Interviewer: A phenylalanine sits among acidic side chains at this site on the ferredoxin component of bacterial naphthalene 1,2-dioxygenase. The binder is an antibody Fv.

Target sequence: MTEKWIDAVALSEIPEGDVLEVIIEGKDLALYEVEGEIYATDNLCTHGAARLSDGFLEGREIECPLHQGRFDVCTGKALCAPLTEDVKTYPVKIEGQRVMVGLS

Starting design: VH: QVQLVQSGAEVKKPGASVKVSCKGSGYDFTIRNRHWVRQAPGQRLEWIGEINKKGKAARYNQKFKGRVTLTVDISASTAYMELSSLRSEDTAVYYCARKGDLMGELDIWGQGTLVTVSS VL: DVVMTQSPLSLPVTPGEPASISCRSSQSLLDRYGKNQLNWYLQKPGQSPQLLIYGASNRASGVPDRFSGSGSGTDFTLKISRVEAEDVGVYYCMQSLEVPRTFGQGTKVEIK

Here is the predicted structure of the unmutated complex.
């Protein structure tokens, strides 16, 4: 299935070494800057009703603000208790100064 | 120039509360978390907590659980630390510090706020 | 809590001579991706702390190259190749792997 590429945000708006919430086509997503690369996941934590963008990014791990569970933002893998489900990731590409997110 | 400027020294009695402010300038206040650290006389630096850049969540050293509250006023570019039920051992210099963009480092520190608790 | 232990706690030095400060942690500070979550700060007399080294070995912006950090896991070292008068103060290591963040006791470097 071909990805639908959506213009999410200007690259300059993503804080270095941190996370930014974006809403695109009704989806609440989190964008992360890790060592010069941009990654994207669903913004809702799979364990509870909390937004990952309100959490704490340390390297490539995002800590959920509610339960201290962490995900790898590059792969979406749940890394520790209490998490039991991975978070969905999305393809990202940079066109000019814009961050594009692939939805399918 | 990136700066964190804290409120002035405070003298408090045991049982009171103190609220220390930390105003950021020279950068977009909404892109960096703030940490709070204190240093009692002759003691090591002691981490108090960290607040999310938008004030939505905070992490605390359990030593201070129930007595410390971290907040942010985005429109004033100011973070606050409130410590309640003060005791003489809370006498310290309180620092705010900014999370850096690389690792867990604290790249910019405020000048410190002396809080003295005495009867 | 991760316990950070520095040695020596007091380090009198002669200007122009090297200095070395040890920091040991009660658990490995190596994260899942091979990065050491260890930082060094200098607190000069009457000043707030300033960042010297992040990630065990990377100098922060503006830090002279006479400062170097090394080590991995539980044992870390800060070296000053030639101590200058402006280097006096208390040096702290801090771990950033776990909450709460924790600091060493500090090493007071002073000119003898």
């Amino acid at each position: 299935m071909t990805e639908k590429w959506i213009d999410a945000v200007a690259l300059s708006e993503i804080p270095e070494g941190d996370v930014l919430e974006v809403i695109i086509e009704g989806k609440d997503l989190a964008l992360y800057e890790v060592e010069g690369e941009i990654y994207a996941t669903d913004n809702l934590c799979t364990h509870g009703a909390a937004r990952l963008s309100d959490g704490f990014l340390e390297g490539r791990e995002i800590e959920c603000p509610l339960h201290q569970g962490r995900f790898d933002v590059c792969t979406g893998k749940a890394l520790c208790a209490p998490l039991t489900e991975d978070v969905k990731t999305y393809p990202v590409k940079i066109e000019g100064q814009r961050v594009m997110v692939g939805l399918s | 120039q990136v700066q964190l400027v804290q409120s002035g020294a405070e003298v408090k009695k045991p049982g009171a509360s103190v609220k220390v402010s930390c105003k950021g300038s020279g950068y977009d206040f909404t892109i960096r978390n703030r940490h709070w650290v204190r240093q009692a006389p002759g003691q090591r630096l002691e981490w108090i907590g960290e607040i999310n850049k938008k004030g939505k969540a905070a992490r605390y050293n359990q030593k201070f659980k129930g007595r410390v509250t971290l907040t942010v006023d985005i429109s004033a570019s100011t973070a606050y630390m409130e410590l309640s039920s003060l005791r003489s051992e809370d006498t310290a210099v309180y620092y705010c510090a900014r999370k850096g963009d690389l690792m867990g480092e604290l790249d910019i520190w405020g000048q410190g706020t002396l809080v003295t608790v005495s009867s | 809590d991760v316990v950070m232990t520095q040695s020596p706690l007091s380090l009198p030095v002669t200007p122009g001579e090297p200095a070395s400060i040890s920091c040991r942690s009660s658990q490995s500070l190596l994260d899942r991706y091979g990065k050491n979550q260890l930082n060094w700060y200098l607190q000069k007399p009457g000043q707030s702390p300033q960042l010297l080294i992040y990630g065990a070995s990377n100098r922060a912006s503006g830090v002279p190259d006479r400062f170097s950090g090394s080590g991995s896991g539980t044992d870390f070292t800060l070296k000053i190749s030639r101590v200058e008068a402006e280097d006096v103060g208390v040096y702290y290591c801090m771990q950033s792997l776990e909450v709460p963040r924790t600091f060493g006791q500090g090493t007071k470097v002073e000119i003898k």

How should we read the comparisons?

Designer: Every structure and effect comes from comparing computed models, and none is measured. Binder residues carry HC for heavy chain or LC for light chain, numbered sequentially along each. Unprefixed residues, like that phenylalanine, F56, belong to the target. Each step is made from the best design so far and judged against it.

Interviewer: Does binding get worse or better with HC N52->I plus HC D101->G?

Designer: Most likely neither, by the prediction, so neither is kept. In CDR-H2, isoleucine still rests against D54 and F56 but loses the asparagine's hydrogen bonds to the D54 and G55 backbone. In CDR-H3, glycine removes a negative charge beside E16, and HC L102 gains contact with G17, V34 and L57. A loss and a gain may cancel.

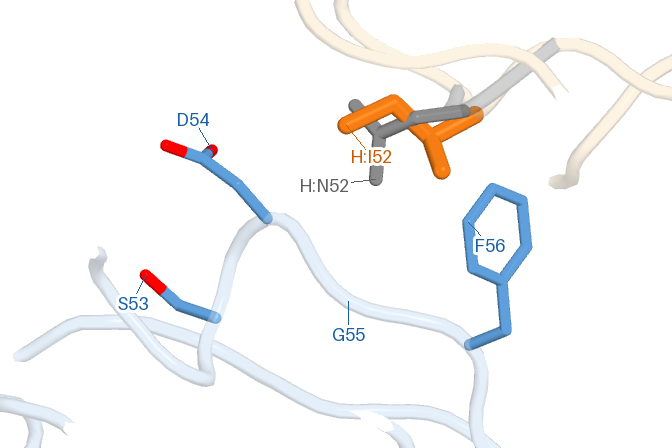
HC N52->I beside target D54, G55 and F56, with the old side chain gray, the new one orange and target residues blue. Each close-up shows one of several predicted models, with close polar atoms joined by dashes; the description keeps to bonds found in a majority of the models.

Interviewer: Hypothetically, would HC K56->Q with LC Y33->R make this binder worse or better?

Designer: Worse, in the model, and both are dropped. The CDR-H2 glutamine keeps the contact with D54 and removes a positive charge near R51. In CDR-L1, arginine trades the tyrosine's hydrogen bonds to E61 and D72 for a salt bridge with E35. HC N52 also loses its bond to G55. The trade may be a poor one, but neither replacement can be blamed alone.

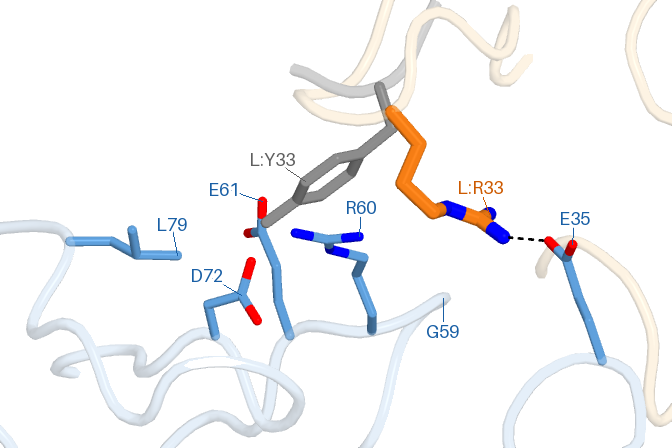
LC Y33->R with target E35, R60, E61 and D72.

Interviewer: Tell me if LC R32->Y compromises binding.

Designer: Yes, predicted binding is severely compromised, so arginine stays. This CDR-L1 residue forms a salt bridge with E61 and lies against L79, despite the like charge of R70 nearby. Losing that bridge is a plausible cause, but the variant's placement is too uncertain to say what tyrosine does.

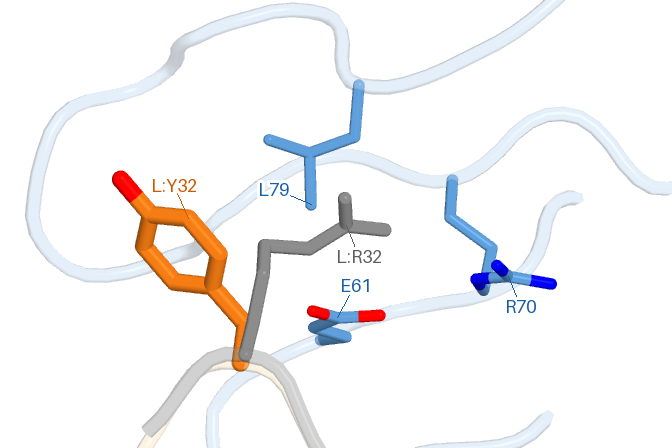
LC R32->Y laid onto the earlier design's pose, with target E61, R70 and L79.

Interviewer: Can you tell me whether binding gets worse or better with LC Q37->R?

Designer: Better, the prediction says, making this the best design so far. The CDR-L1 glutamine has no lasting contact, while arginine just reaches E58 and G59. HC K56 also no longer sits near R51. A longer, positive side chain probably suits this acidic surface, though the direct contact is faint.

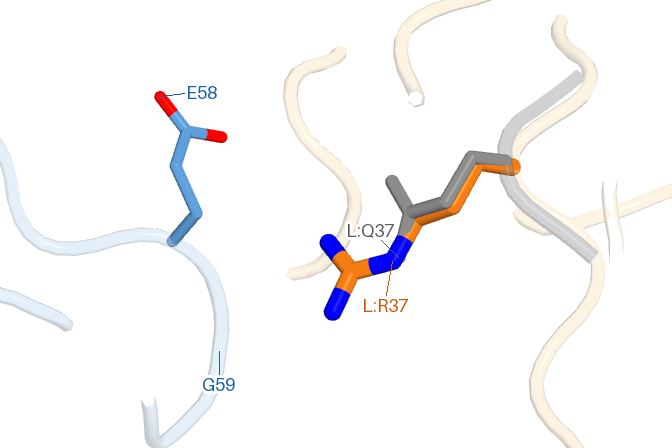
LC Q37->R near target E58 and G59.

Interviewer: Would HC L102->Y make it worse or better?

Designer: Better, as modelled, and it is carried forward. Both side chains only graze G59 from CDR-H3, so their own contacts don't explain the gain. Elsewhere, LC R37 forms a salt bridge with E58, HC A57 meets P65 and HC M103 meets G59. The ring may help indirectly by changing how the loops sit.

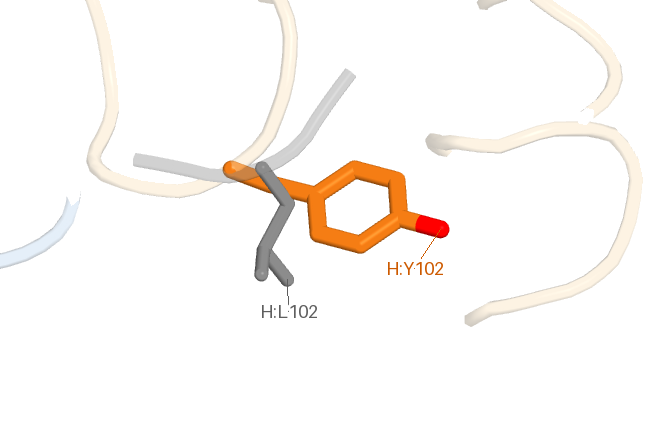
HC L102->Y, with no target residue close enough to draw.

Interviewer: Tell me if HC N52->Y compromises binding.

Designer: Yes, the predicted loss is large, and asparagine stays. It fits against D54 and F56 while bonding to the target's backbone, whereas the tyrosine variant cannot be placed reliably. Since isoleucine is tolerated in the earlier pair without those bonds, I suspect the ring is too bulky.

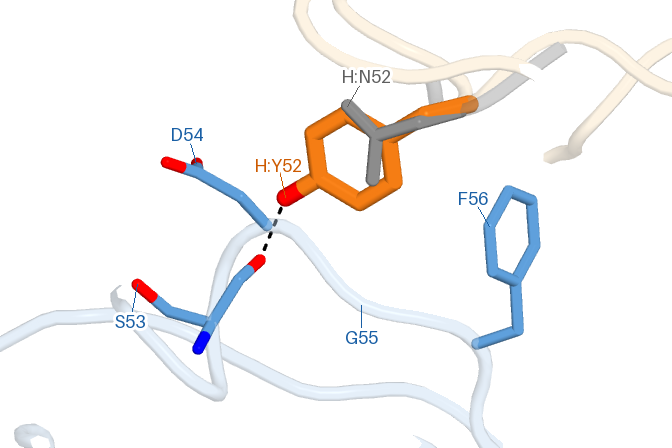
HC N52->Y with target S53, D54, G55 and F56.

Interviewer: Does binding get worse or better with HC I31->K and HC D101->H together?

Designer: Better, by the prediction, and both join the best design so far. In CDR-H1, lysine keeps the isoleucine's contact with P15 and adds a hydrogen bond to the S12 backbone. Histidine stays against E16, removes the aspartate's like charge and bonds to the E16 backbone. HC Y102 now touches G17 and hydrogen-bonds to E33, although HC K99 loses a bond to G17. Less repulsion and new hydrogen bonds could both contribute, so the credit belongs to the pair.

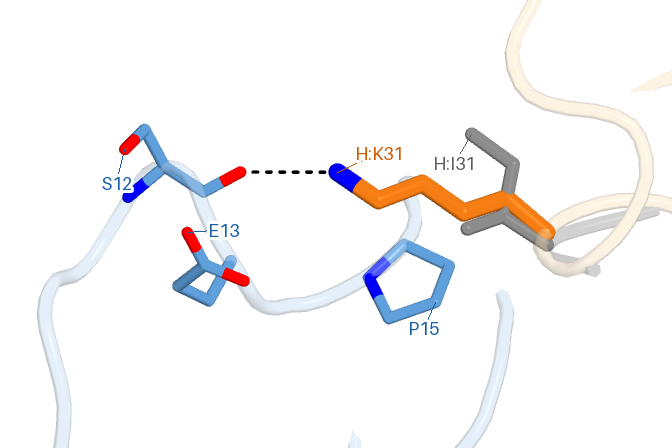
HC I31->K beside target S12, E13 and P15.

Interviewer: On this new background, would LC R32->Y make the binder worse or better?

Designer: Far worse again in the model, so it is discarded. Tyrosine only brushes E61, with neither the salt bridge nor the L79 contact. HC N52 loses its bond to G55 and HC Y102 its bond to E33. A new bridge from HC K99 to E58 apparently cannot compensate, suggesting that arginine anchors this part of the interface.

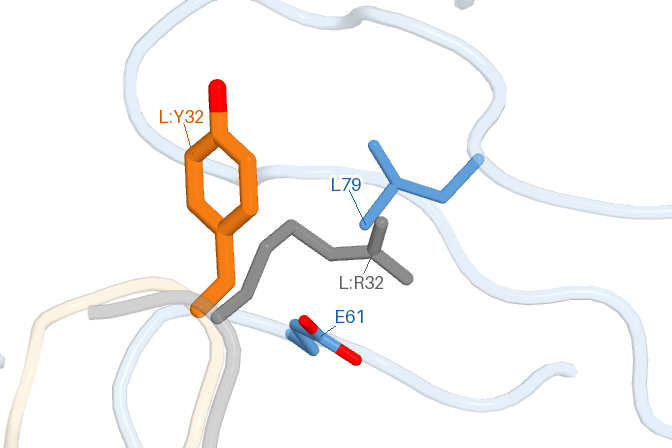
LC R32->Y with target E61 and L79.

Interviewer: Tell me if HC H101->N compromises binding.

Designer: No, predicted binding is intact, but without a gain histidine stays. Asparagine still lies against E16 and hydrogen-bonds to it. HC K99 regains its bond to G17, while HC Y102 lets go of G17 and E33. Either polar side chain seems an adequate neighbour for E16.

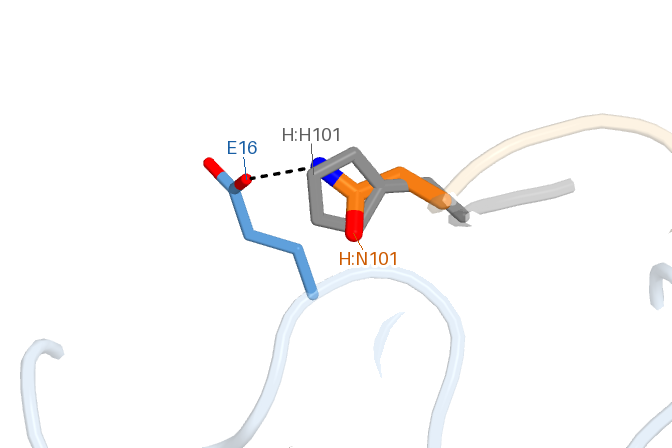
HC H101->N beside target E16.

Interviewer: Can you tell me whether binding gets worse or better with LC Y33->D?

Designer: Most likely neither, as computed, and tyrosine is retained. Aspartate gives up the packing against R60 and E61 and the bonds to E61 and D72, and merely skims G59. LC D31 comes near the like-charged E61, and HC N52 loses its backbone bonds. The contacts don't explain why this costs so little.

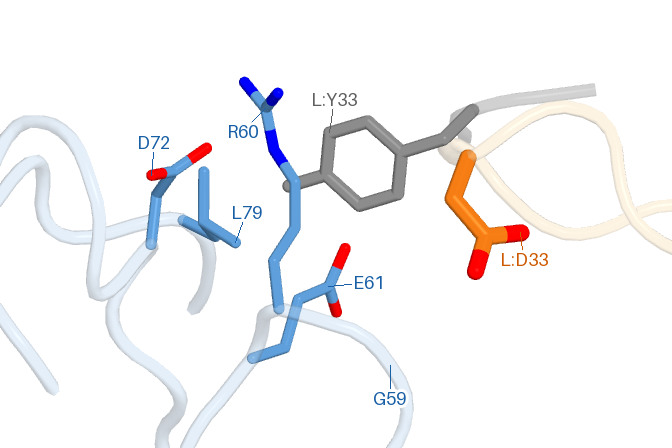
LC Y33->D with target G59, R60, E61 and D72.

Interviewer: Hypothetically, would going back with HC Y102->L be worse or better?

Designer: Neither, in the prediction, so tyrosine remains. By now its ring touches G17, E33 and E35 and it bonds to E33, whereas leucine holds no stable contact. HC K99 gains a bond to the L57 backbone. Tyrosine's earlier advantage seems to depend on its surroundings, which now include HC K31 and HC H101.

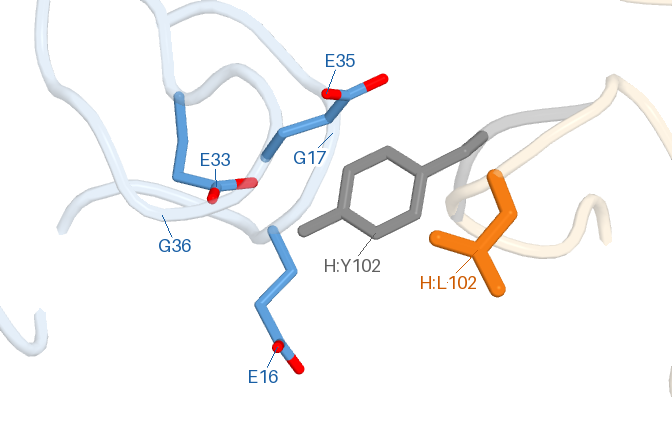
HC Y102->L near target G17, E33 and E35.

Interviewer: Tell me if HC K56->T compromises binding.

Designer: No, it is expected to stay about level, and lysine is kept. Threonine's hydroxyl hydrogen-bonds to D54, which lysine simply leans against. HC K53 gains contact with P15, but HC N52 loses its bond to G55, so the changes may balance.

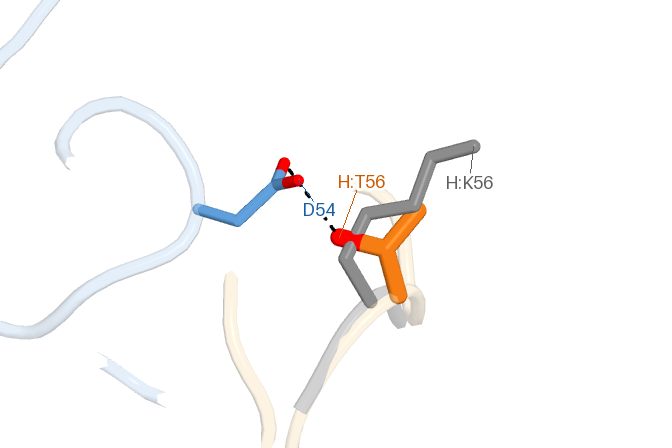
HC K56->T beside target D54.

Interviewer: Does binding get worse or better with HC H101->K plus LC Y33->N?

Designer: Most likely neither, the model says, so neither is adopted. Lysine exchanges histidine's backbone bond for a salt bridge with E16. Asparagine keeps the R60 contact but loses the tyrosine's bonds to E61 and D72. The charge pairing looks suitable, but its separate value is unknown.

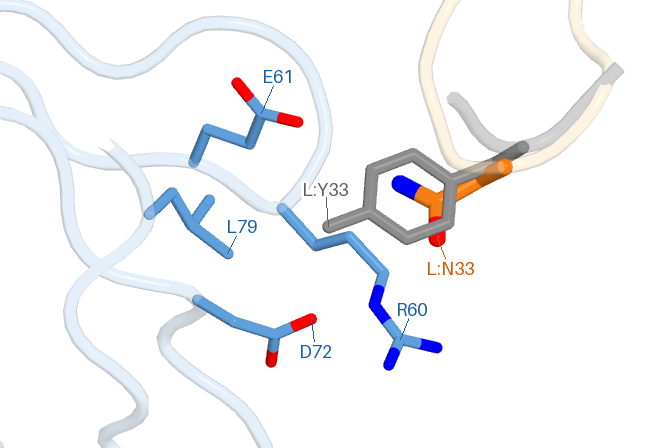
LC Y33->N with target R60, E61 and D72.

Interviewer: Would HC E50->Y make this binder worse or better?

Designer: Neither better nor worse, as predicted, and glutamate stays. Both residues sit against F56 from CDR-H2. Tyrosine removes a negative charge near E58, but HC R59 loses its bridge to E58 while gaining a bond to the C64 backbone. Any relief from repulsion may be spent in that rearrangement.

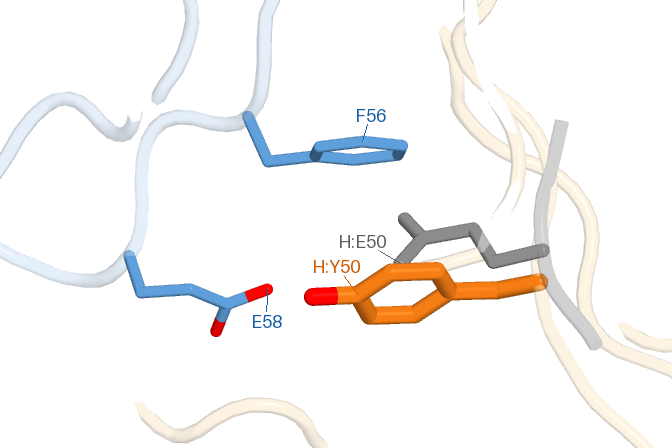
HC E50->Y beside target F56 and E58.

Interviewer: Tell me if LC R101->K compromises binding.

Designer: No, modelled binding holds without improving, so arginine remains. Either side chain forms a salt bridge from CDR-L3 to E58, which suggests that the charge matters more than its exact shape here.

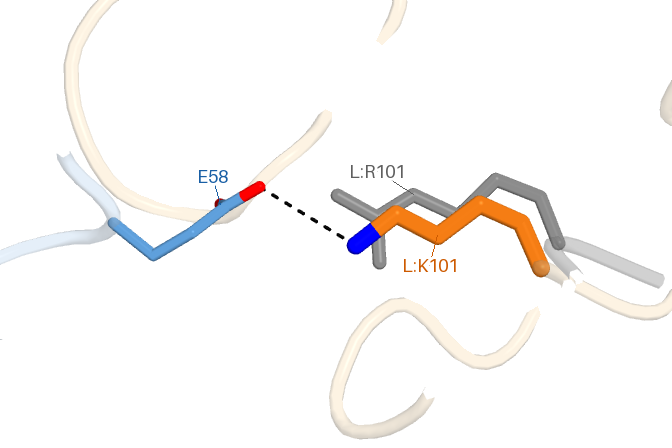
LC R101->K with target E58.

Interviewer: Does binding get worse or better when HC K56->T and HC H101->N are combined?

Designer: Most likely neither, matching the prediction for each alone, and the pair is set aside. Threonine again swaps packing for a hydrogen bond to D54, and asparagine bonds to E16 in place of histidine's backbone bond. HC N52 loses its G55 bond and HC Y102 its G17 contact. These look like roughly equivalent arrangements.

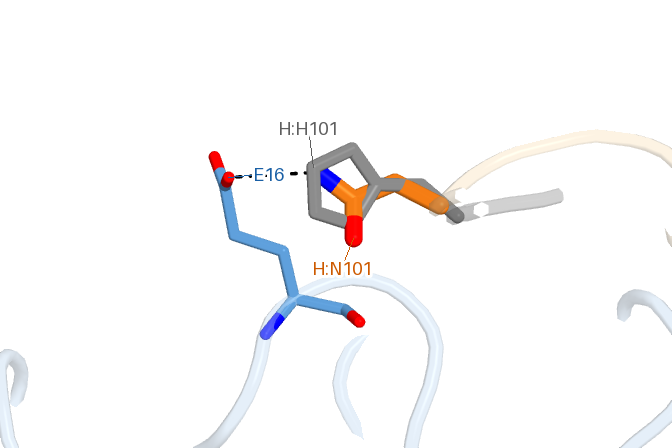
HC H101->N in the combined variant, beside target E16.

Interviewer: Which design comes out best overall?

Designer: The one carrying LC Q37->R, HC L102->Y, HC I31->K and HC D101->H. It is predicted to bind far better than the start, with a confidently modelled interface.

Its sequence: VH: QVQLVQSGAEVKKPGASVKVSCKGSGYDFTKRNRHWVRQAPGQRLEWIGEINKKGKAARYNQKFKGRVTLTVDISASTAYMELSSLRSEDTAVYYCARKGHYMGELDIWGQGTLVTVSS VL: DVVMTQSPLSLPVTPGEPASISCRSSQSLLDRYGKNRLNWYLQKPGQSPQLLIYGASNRASGVPDRFSGSGSGTDFTLKISRVEAEDVGVYYCMQSLEVPRTFGQGTKVEIK

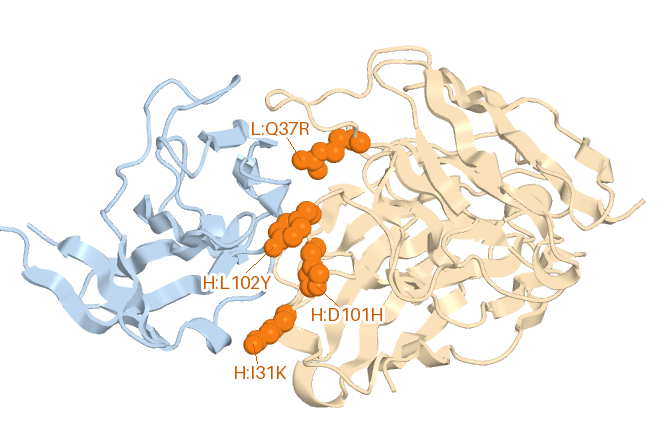
The whole final complex, with the target pale blue, the binder pale orange and side chains that differ from the start as orange spheres.

Interviewer: What does this target want from a binder?

Designer: The predictions favor positive side chains facing its acids. The clearest case is LC R32, pairing with E61 and resting on L79. LC R37, HC R59 and either arginine or lysine at LC 101 meet E58, while HC K53 pairs with D18 and LC K35 with E35. CDR-H2 wraps F56, with a compact residue favored at HC 52.

They also favor lysine at HC 31 together with a polar, non-acidic residue at HC 101. Tyrosine at HC 102 helps in one background and is dispensable in another. HC 50 and HC 56 tolerate some change, as does LC 33 despite its hydrogen bonds. What the predictions argue against is pairing HC K56->Q with LC Y33->R and, most strongly, tyrosine at LC 32 or HC 52.